# Side-chain swaps in a minibinder against a Complex 1 LYR protein

The target was the Complex 1 LYR protein domain-containing protein from Embryophyta.

Target sequence: MAGVAAPSPTRTRELFRTLLREGRKFSNYNVREYVKRRTIEGFKENKNVSDPSALAAAYDYGVKQLEIIKRQVIVYNLYAPAVKNIMDLKISKPTTS

Starting binder sequence: PSPSAIFEERMNAVLQAKTKEERKKRFEKLKEAAKSLIDAAKKSSKPLAKKFVSIDVDEYDEDNLLTLIVAFQALIALLNQ

Predicted complex (target, then binder):
């Protein structure tokens, strides 16, 4: 991680708000509540972190989670005709996209 | 109960866990249900369902819960069509 800069507070707040907004698009109540809780937990966990590279890694993780959530919402919303979208759902292993 | 029903029940239990320790414990049970769905996918003639056979459930931990849940919900939909 060369040249790591911490994300600005504005970008961090925008990511938080965007994660909550995207998470609310799931039709499943338990998934919506889970995403909300994990989003809040993740931001609380990083409140006391001052190391810029750790903050940047946490932000990058959040951005990757947002990308996953956006794809998963699309699959959920197309459930009845969703067979093609499931083909587009590349199930990543825990350490890949 | 069907493998799909067991997965959904265990999925909901993991989603409702309030602590990391409980989520981790319940996640292990969810992985067992996920492996049963992989076995169903192996027996399916549906090409889309067979794409899920390559998932290595044991490489997932509770931090990847959403990815696992959505993937296996998609598999359940394919198997039930």

All structures and outcomes here were predicted by computation, and none was tested in the laboratory.

## Round 1: Asn64Ile and Asn80His

Swapping in Asn64Ile in a binder loop and Asn80His in helix 4 was predicted to boost binding, and both were kept. Neither asparagine had steadily touched the target. His80 did not either, and Ile64 only grazed target Thr96, so the swapped residues explained little. The binder shifted, however, bringing its Lys18 against target Arg37 and its Ile69 against target Tyr76, while its Leu66 left target Val35.

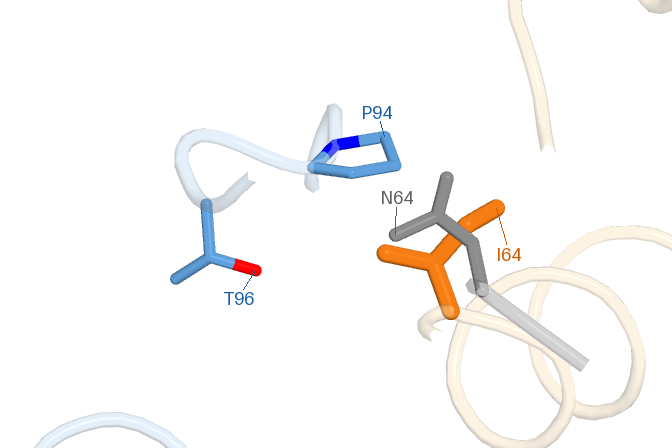
Asn64Ile, with the old side chain in gray, the new one in orange, and target Pro94 and Thr96 in blue. Only one of the repeated predictions is pictured each time, with dashes for its possible hydrogen bonds; the text counts only contacts that most of the models share.

## Round 2: Lys18Asp

With the loop swap Lys18Asp, the binder was predicted to bind worse than the best design so far. Lys18 had rested against target Arg37 despite their shared positive charge. Aspartate offered an opposite charge but made no lasting contact, perhaps because it was too short. The binder moved, and its Glu62 formed a salt bridge with target Arg38, which evidently did not compensate. Lysine stayed.

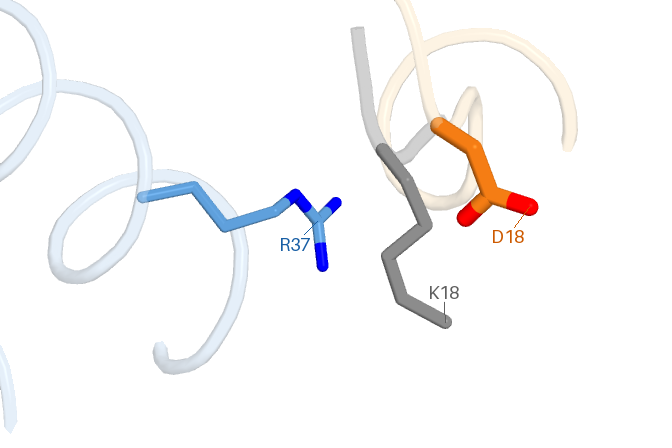
Lys18Asp, shown with target Arg37.

## Round 3: Arg23Pro

Arg23Pro, in binder helix 2, was predicted to diminish binding greatly and was discarded. Arg23 had lain against target Tyr34 and the like-charged Arg38 while forming a salt bridge with target Glu41. The variant could not be placed reliably on the target. Proline lacks arginine's reach and charge and also disrupts helical hydrogen bonding, so either the interface or the fold may have suffered.

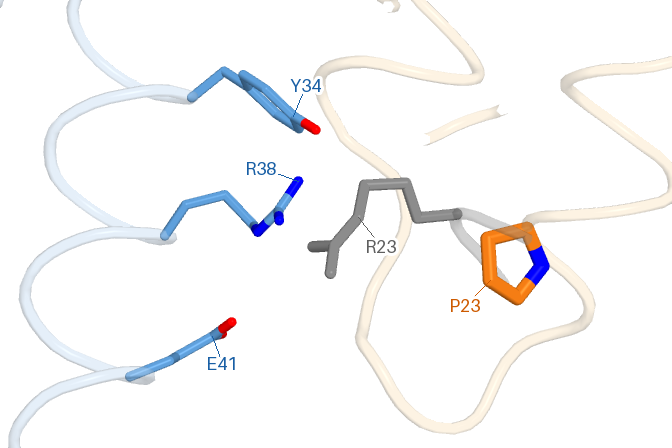
Arg23Pro, shown with target Tyr34, Arg38 and Glu41.

## Round 4: Leu15Glu

The helix 1 swap Leu15Glu gave a binder predicted to bind far worse, and it was dropped. Leu15 had nestled among target Asn30, Val31 and Tyr34, with a backbone hydrogen bond to target Arg37. With glutamate, no dependable arrangement of the complex emerged. A likely reason was the cost of stripping water from a charged group to fit it against a largely nonpolar patch.

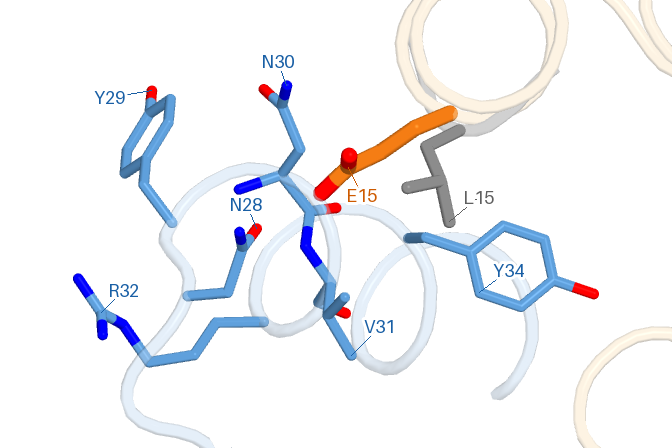
Leu15Glu overlaid on the earlier design's pose, with target residues including Asn30, Val31 and Tyr34.

## Round 5: Lys20Ala

Lys20Ala, in binder helix 2, was predicted to diminish binding sharply. Lys20 had made a salt bridge with target Glu45, which a methyl group cannot do, and the variant's position on the target was uncertain. This suggested that pairing with the target's acidic residues helped to orient helix 2. Lysine was retained.

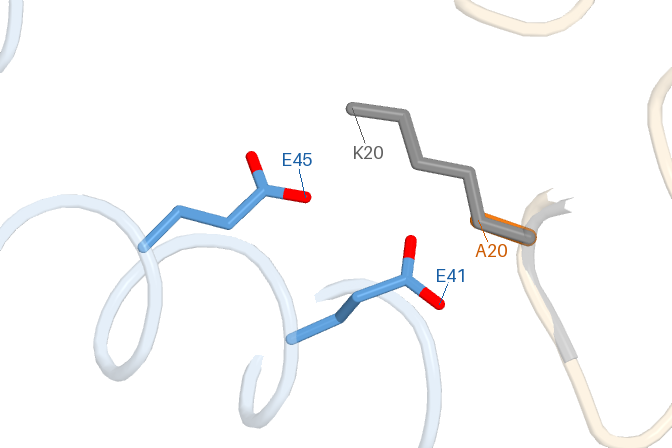
Lys20Ala overlaid on the earlier design's pose, with target Glu41 and Glu45.

## Round 6: Leu65Val

A binder carrying Leu65Val in helix 4 was predicted to bind worse, so leucine remained. Both side chains touched target Tyr34, but the binder settled differently with valine. Its Leu66, Val70 and Ala74 met target Val35, Gln72 and Tyr79, respectively, while its Lys18 and Ile69 lost their packing against target Arg37 and Tyr76. Valine's shorter reach and weaker preference for helices may have prompted this unprofitable exchange.

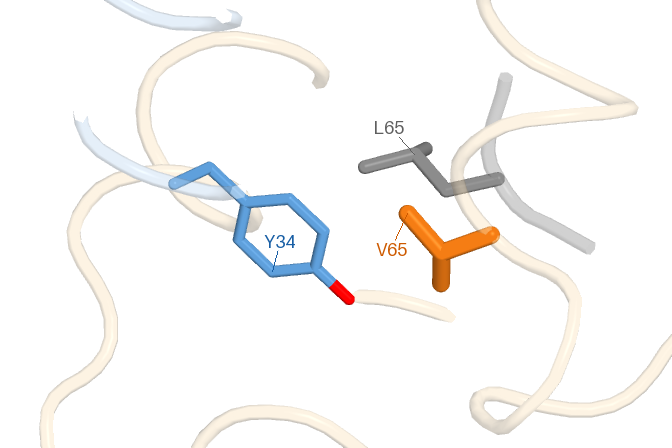
Leu65Val, shown with target Tyr34.

## Round 7: Leu15Val and Ala74Trp

Together, Leu15Val in helix 1 and Ala74Trp in helix 4 were predicted to diminish binding greatly. Binder Leu15 had covered target Asn30, Val31 and Tyr34, whereas binder Ala74 had only brushed target Val83 and Ile86. The variant had no trustworthy placement. Valine may have been too short or tryptophan too bulky, but their effects could not be separated, and neither was kept.

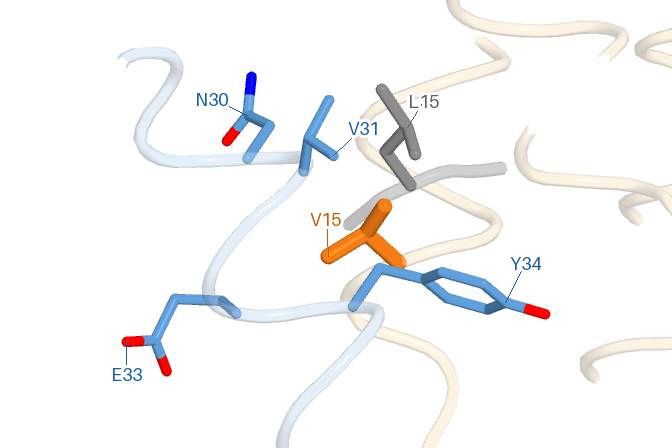
Leu15Val, shown with target Asn30, Val31, Glu33 and Tyr34.

## Round 8: Leu15Phe and Ala17Trp

The variant combining Leu15Phe in helix 1 with Ala17Trp in the following loop was predicted to bind much worse and was set aside. Both original binder residues had made backbone hydrogen bonds to target Arg37. Large aromatic groups might have obstructed that close approach, although the modelled complex was too uncertain to show it.

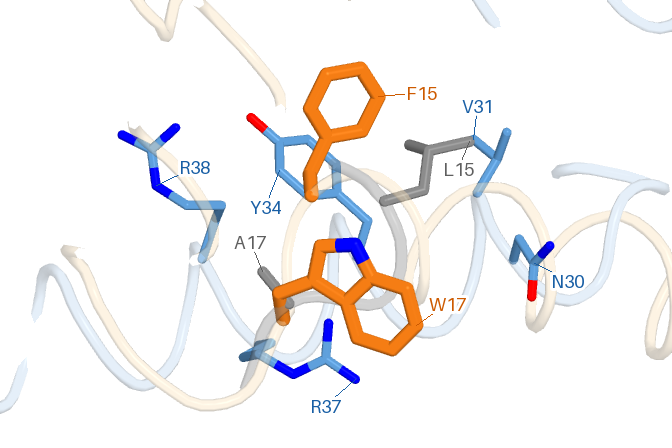
Leu15Phe and Ala17Trp overlaid on the earlier design's pose, with target Asn30, Val31, Tyr34, Arg37 and Arg38.

## Round 9: Arg23Leu and Ile69Leu

Arg23Leu in helix 2 and Ile69Leu in helix 4 were jointly predicted to diminish binding severely, and both were rejected. Binder Arg23 had paired with target Glu41, and binder Ile69 had leaned on target Tyr76. No convincing complex remained. Leucine suits helices, unlike the proline of round 3, so the missing charge offered a common explanation, though the swap at position 69 may have contributed.

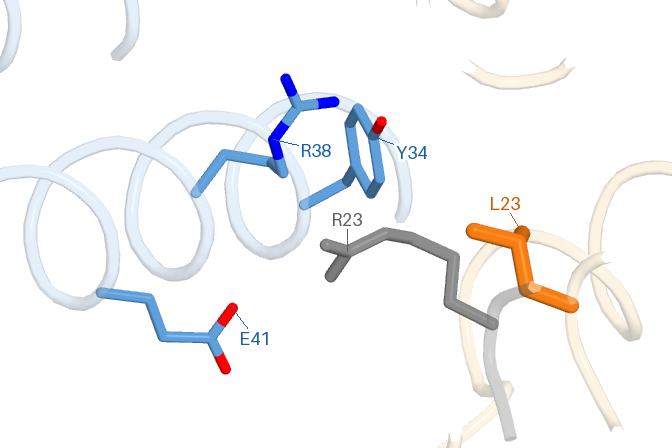
Arg23Leu, shown with target Tyr34, Arg38 and Glu41.

## Round 10: Leu66Phe and Gln81Trp

With Leu66Phe in helix 4 and Gln81Trp at the C-terminus, the binder was predicted to bind far worse. Its Leu66 had fitted against target Phe26 and Tyr34, while its Gln81 had scarcely reached target Lys84. The new contacts could not be established. A rigid ring may have fitted position 66 poorly, but the tryptophan could not be excluded as a cause. Neither swap was adopted.

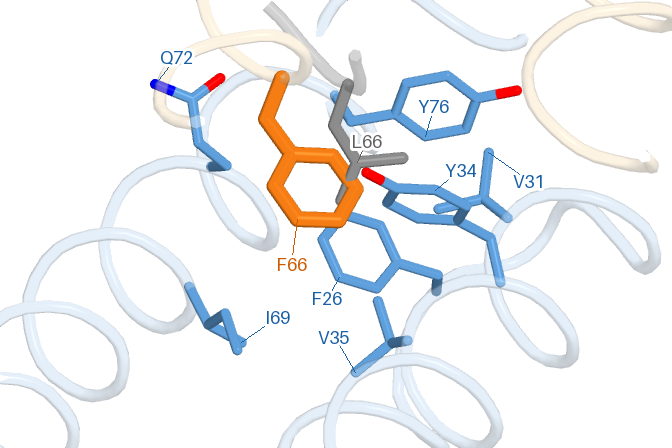
Leu66Phe, with target residues including Phe26, Val31, Tyr34 and Gln72.

## Round 11: Lys18Ala and Leu66Tyr

Pairing the loop swap Lys18Ala with Leu66Tyr in helix 4 was predicted to diminish binding greatly, and the pair was dropped. Alanine removed the long side chain that had lain along target Arg37, and tyrosine put a larger, partly polar group where leucine had met target Phe26 and Tyr34. Either could have explained why the binder found no well-defined position.

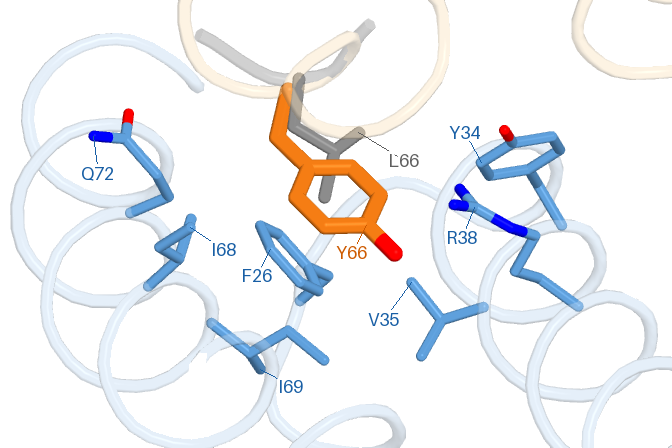
Leu66Tyr, with target residues including Phe26, Tyr34, Val35 and Gln72.

## Round 12: Glu62Lys and Leu78Tyr

Glu62Lys in a loop and Leu78Tyr in helix 4 produced a binder predicted to bind much worse. Its Glu62 had made a backbone hydrogen bond to target Tyr34, and its Leu78 had lacked a consistent partner. The variant's placement was unreliable, leaving the cause open, though repulsion between the new lysine and target Arg38 was plausible. Both swaps were discarded.

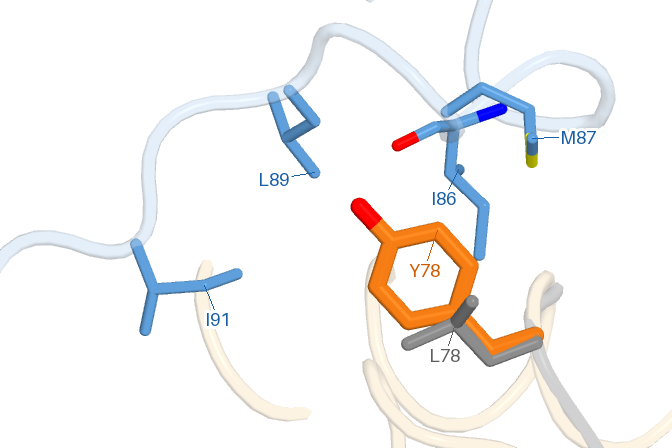
Leu78Tyr overlaid on the earlier design's pose, with target Ile86, Met87, Leu89 and Ile91.

## Round 13: Glu8Ile

Glu8Ile, in binder helix 1, was predicted to boost binding, and this variant became the best design so far. Glutamate had made no stable contact, whereas isoleucine packed against target Val83 and Met87, probably helping by shielding these nonpolar side chains from water. The binder also shifted, so that its Val70 met target Gln72 and its Gln73 met target Tyr76 and Val83.

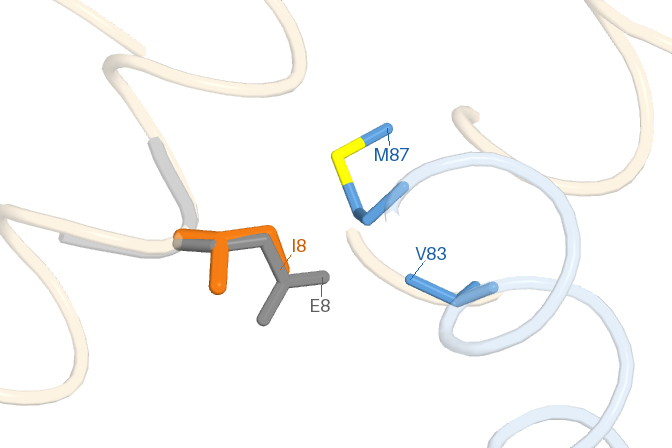
Glu8Ile with target Val83 and Met87, the old binder overlaid on the new pose.

## Round 14: Ala5Val and Leu15Phe

The helix 1 swaps Ala5Val and Leu15Phe were predicted to diminish binding sharply and were not kept. Binder Ala5 had just grazed target Met87, whereas valine pressed against target Lys90. Phenylalanine preserved leucine's contacts with target Asn30, Val31, Tyr34 and Arg37. Elsewhere, binder Asn12 lost its hydrogen bond to target Asn30, and binder Ile76 left target Val83. The added bulk may have disturbed the fit nearby.

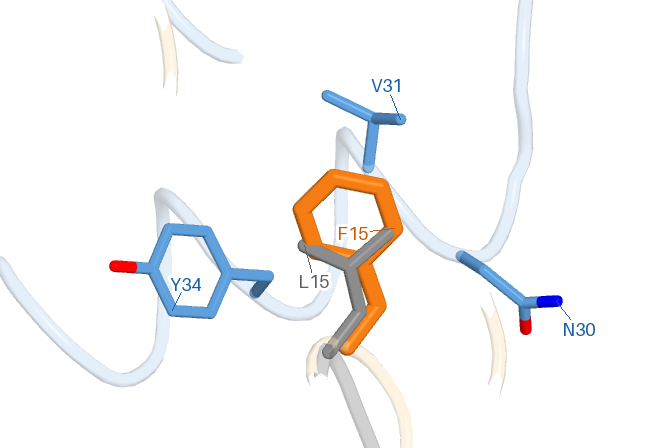
Leu15Phe, shown with target Asn30, Val31 and Tyr34.

## Round 15: Ala5Val and Leu66Phe

When Ala5Val came with Leu66Phe in helix 4, the binder was predicted to bind far worse, and neither swap was retained. Valine reached target Met87 and Lys90. Where leucine had touched target Phe26, phenylalanine added target Val31, Tyr34, Val35 and Gln72, so broader contact did not ensure a better prediction. Binder Asn12 and Ile76 lost the same contacts as in round 14, which cast suspicion on the shared Ala5Val without isolating it.

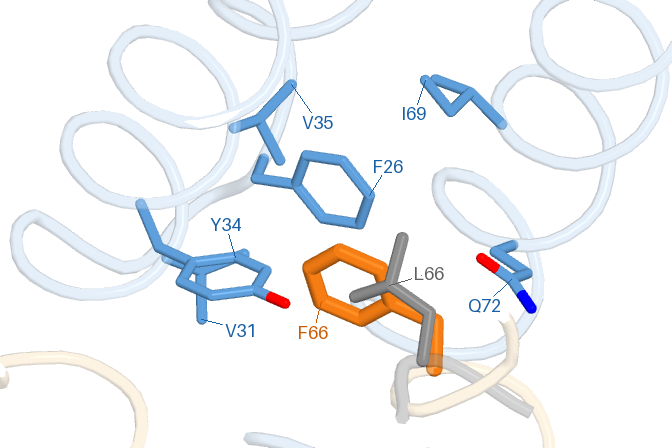
Leu66Phe, shown with target Phe26, Val31, Tyr34, Val35, Ile69 and Gln72.

## Round 16: Ile64Asn and Gln73Asn

Ile64Asn, which restored the original loop residue, and Gln73Asn in helix 4 were predicted to boost binding greatly. Both were carried forward. Binder position 64 had no steady partner before or after. Binder Gln73 had hydrogen-bonded to target Tyr76, including its backbone, and touched target Tyr76, Ala80 and Val83. Asparagine kept only the Val83 contact, while binder Leu78 came to rest on target Tyr79. The shorter amide may have let helix 4 settle more comfortably, but the contacts did not explain so large a gain, and neither swap was tried alone.

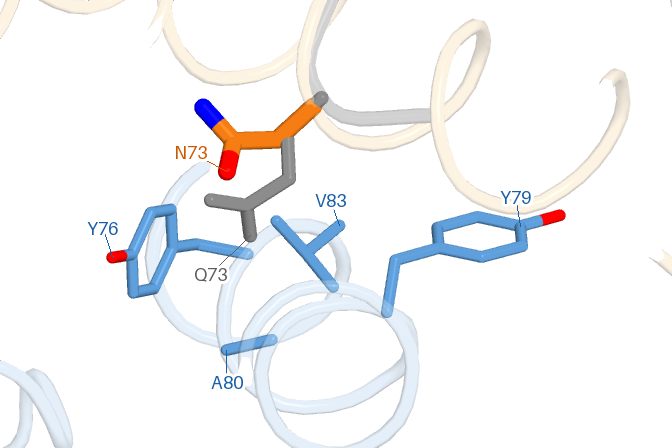
Gln73Asn, shown with target Tyr76, Tyr79, Ala80 and Val83.

## Round 17: Lys18Asn and Ile76Tyr

The binder with Lys18Asn in a loop and Ile76Tyr in helix 4 was predicted to bind much worse than the best design so far. Its Lys18 and Ile76 had rested on target Arg37 and Val83, respectively, and neither replacement held a contact. As the binder moved, its Ile8 left target Val83 and Met87, and its Arg23 stopped packing against target Arg38. Both ends of the interface appeared to loosen, and the swaps were dropped.

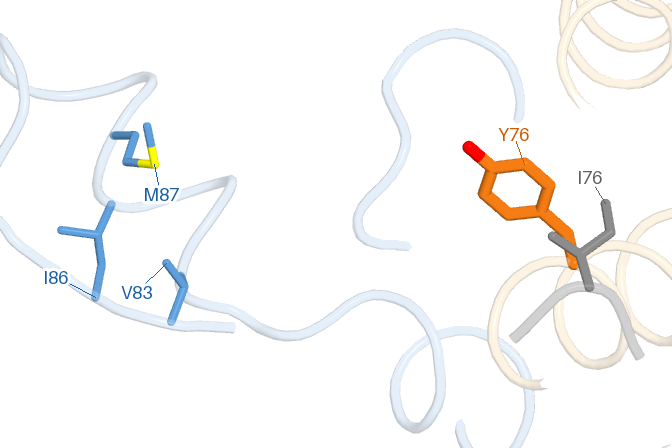
Ile76Tyr, shown with target Val83, Ile86 and Met87.

## Round 18: Glu62Pro and Ala74Gly

Glu62Pro in a loop and Ala74Gly in helix 4 were predicted to diminish binding and were rejected. Glutamate had lightly touched target Tyr34 and Arg38, whereas proline made a backbone hydrogen bond to that tyrosine. Glycine only skimmed target Tyr79, where alanine had packed, and binder Leu78 lost the same ring. Thinner packing or glycine's flexibility in a helix may have outweighed the new bond.

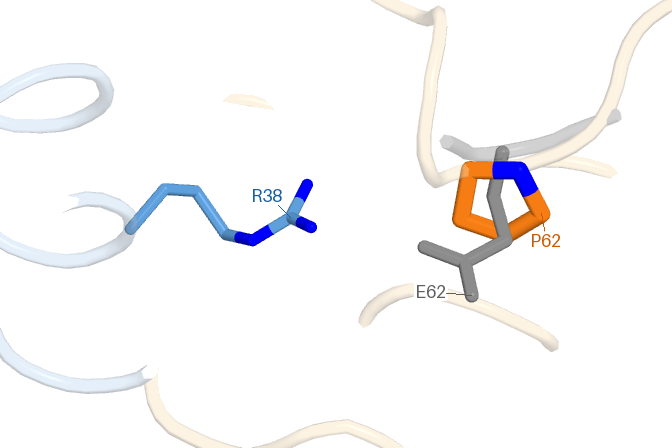
Glu62Pro, shown with target Arg38.

## Round 19: Leu15Met and Leu78Tyr

With Leu15Met in helix 1 and Leu78Tyr in helix 4, the binder was predicted to bind worse, so both leucines stayed. Methionine maintained the contacts with target Asn30, Val31, Tyr34 and Arg37, and tyrosine added a hydrogen bond to the existing packing against target Tyr79. These contacts did not account for the decline. Immobilizing a flexible methionine or partly burying a hydroxyl might have carried a cost.

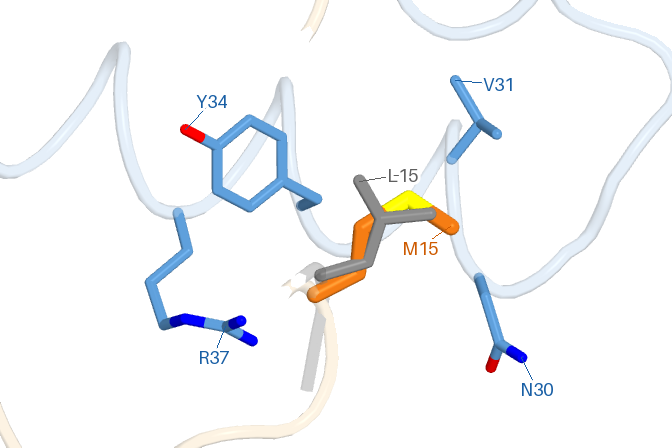
Leu15Met, shown with target Asn30, Val31, Tyr34 and Arg37.

## The final design: Glu8Ile, Gln73Asn and Asn80His

The best design overall came from round 16 and differed from the start by Glu8Ile, Gln73Asn and Asn80His. It was predicted to bind far better than the starting binder, with a confidently modelled interface.

Final binder sequence: PSPSAIFIERMNAVLQAKTKEERKKRFEKLKEAAKSLIDAAKKSSKPLAKKFVSIDVDEYDEDNLLTLIVAFNALIALLHQ

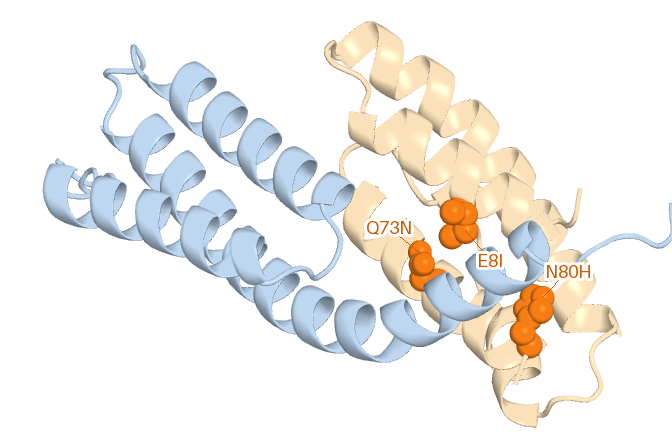
The whole final complex, with the target in pale blue, the binder in pale orange and the side chains that differ from the start as orange spheres.

## What the predictions favored

Around target Phe26, Val31 and Tyr34, the predictions favored leucine at binder positions 15, 65 and 66. Every replacement there fared worse, although only Leu15Glu and Leu65Val were tried alone. Polar contacts bordered this patch, with binder Asn12 and Gln16 hydrogen-bonding to target Asn30 and binder Asp63 pairing with target Arg38. Long, positive side chains were preferred at binder positions 18, 20 and 23. Lys18 lay along target Arg37, Arg23 paired with target Glu41, and Lys20 had paired with target Glu45 in an earlier design.

Along the target's stretch from Gln72 to Met87, the predictions favored mostly small or medium nonpolar side chains. The clearest case was binder Ile8 against target Val83 and Met87. Binder Val70 covered target Gln72, Val75 and Tyr76, while binder Ala74, Ala77 and Leu78 gathered around target Tyr79. Binder Ile76 and the compact Asn73 met target Val83, and binder His80 met target Ile86.

The predictions argued against a negative charge at binder position 15 or 18, loss of the basic residue at 20 or 23, and a shorter side chain at 65. Every variant that introduced phenylalanine, tyrosine or tryptophan was also predicted to bind worse, though each carried a second swap. On the whole, the models favored covering an unused nonpolar patch over enlarging side chains that already fitted.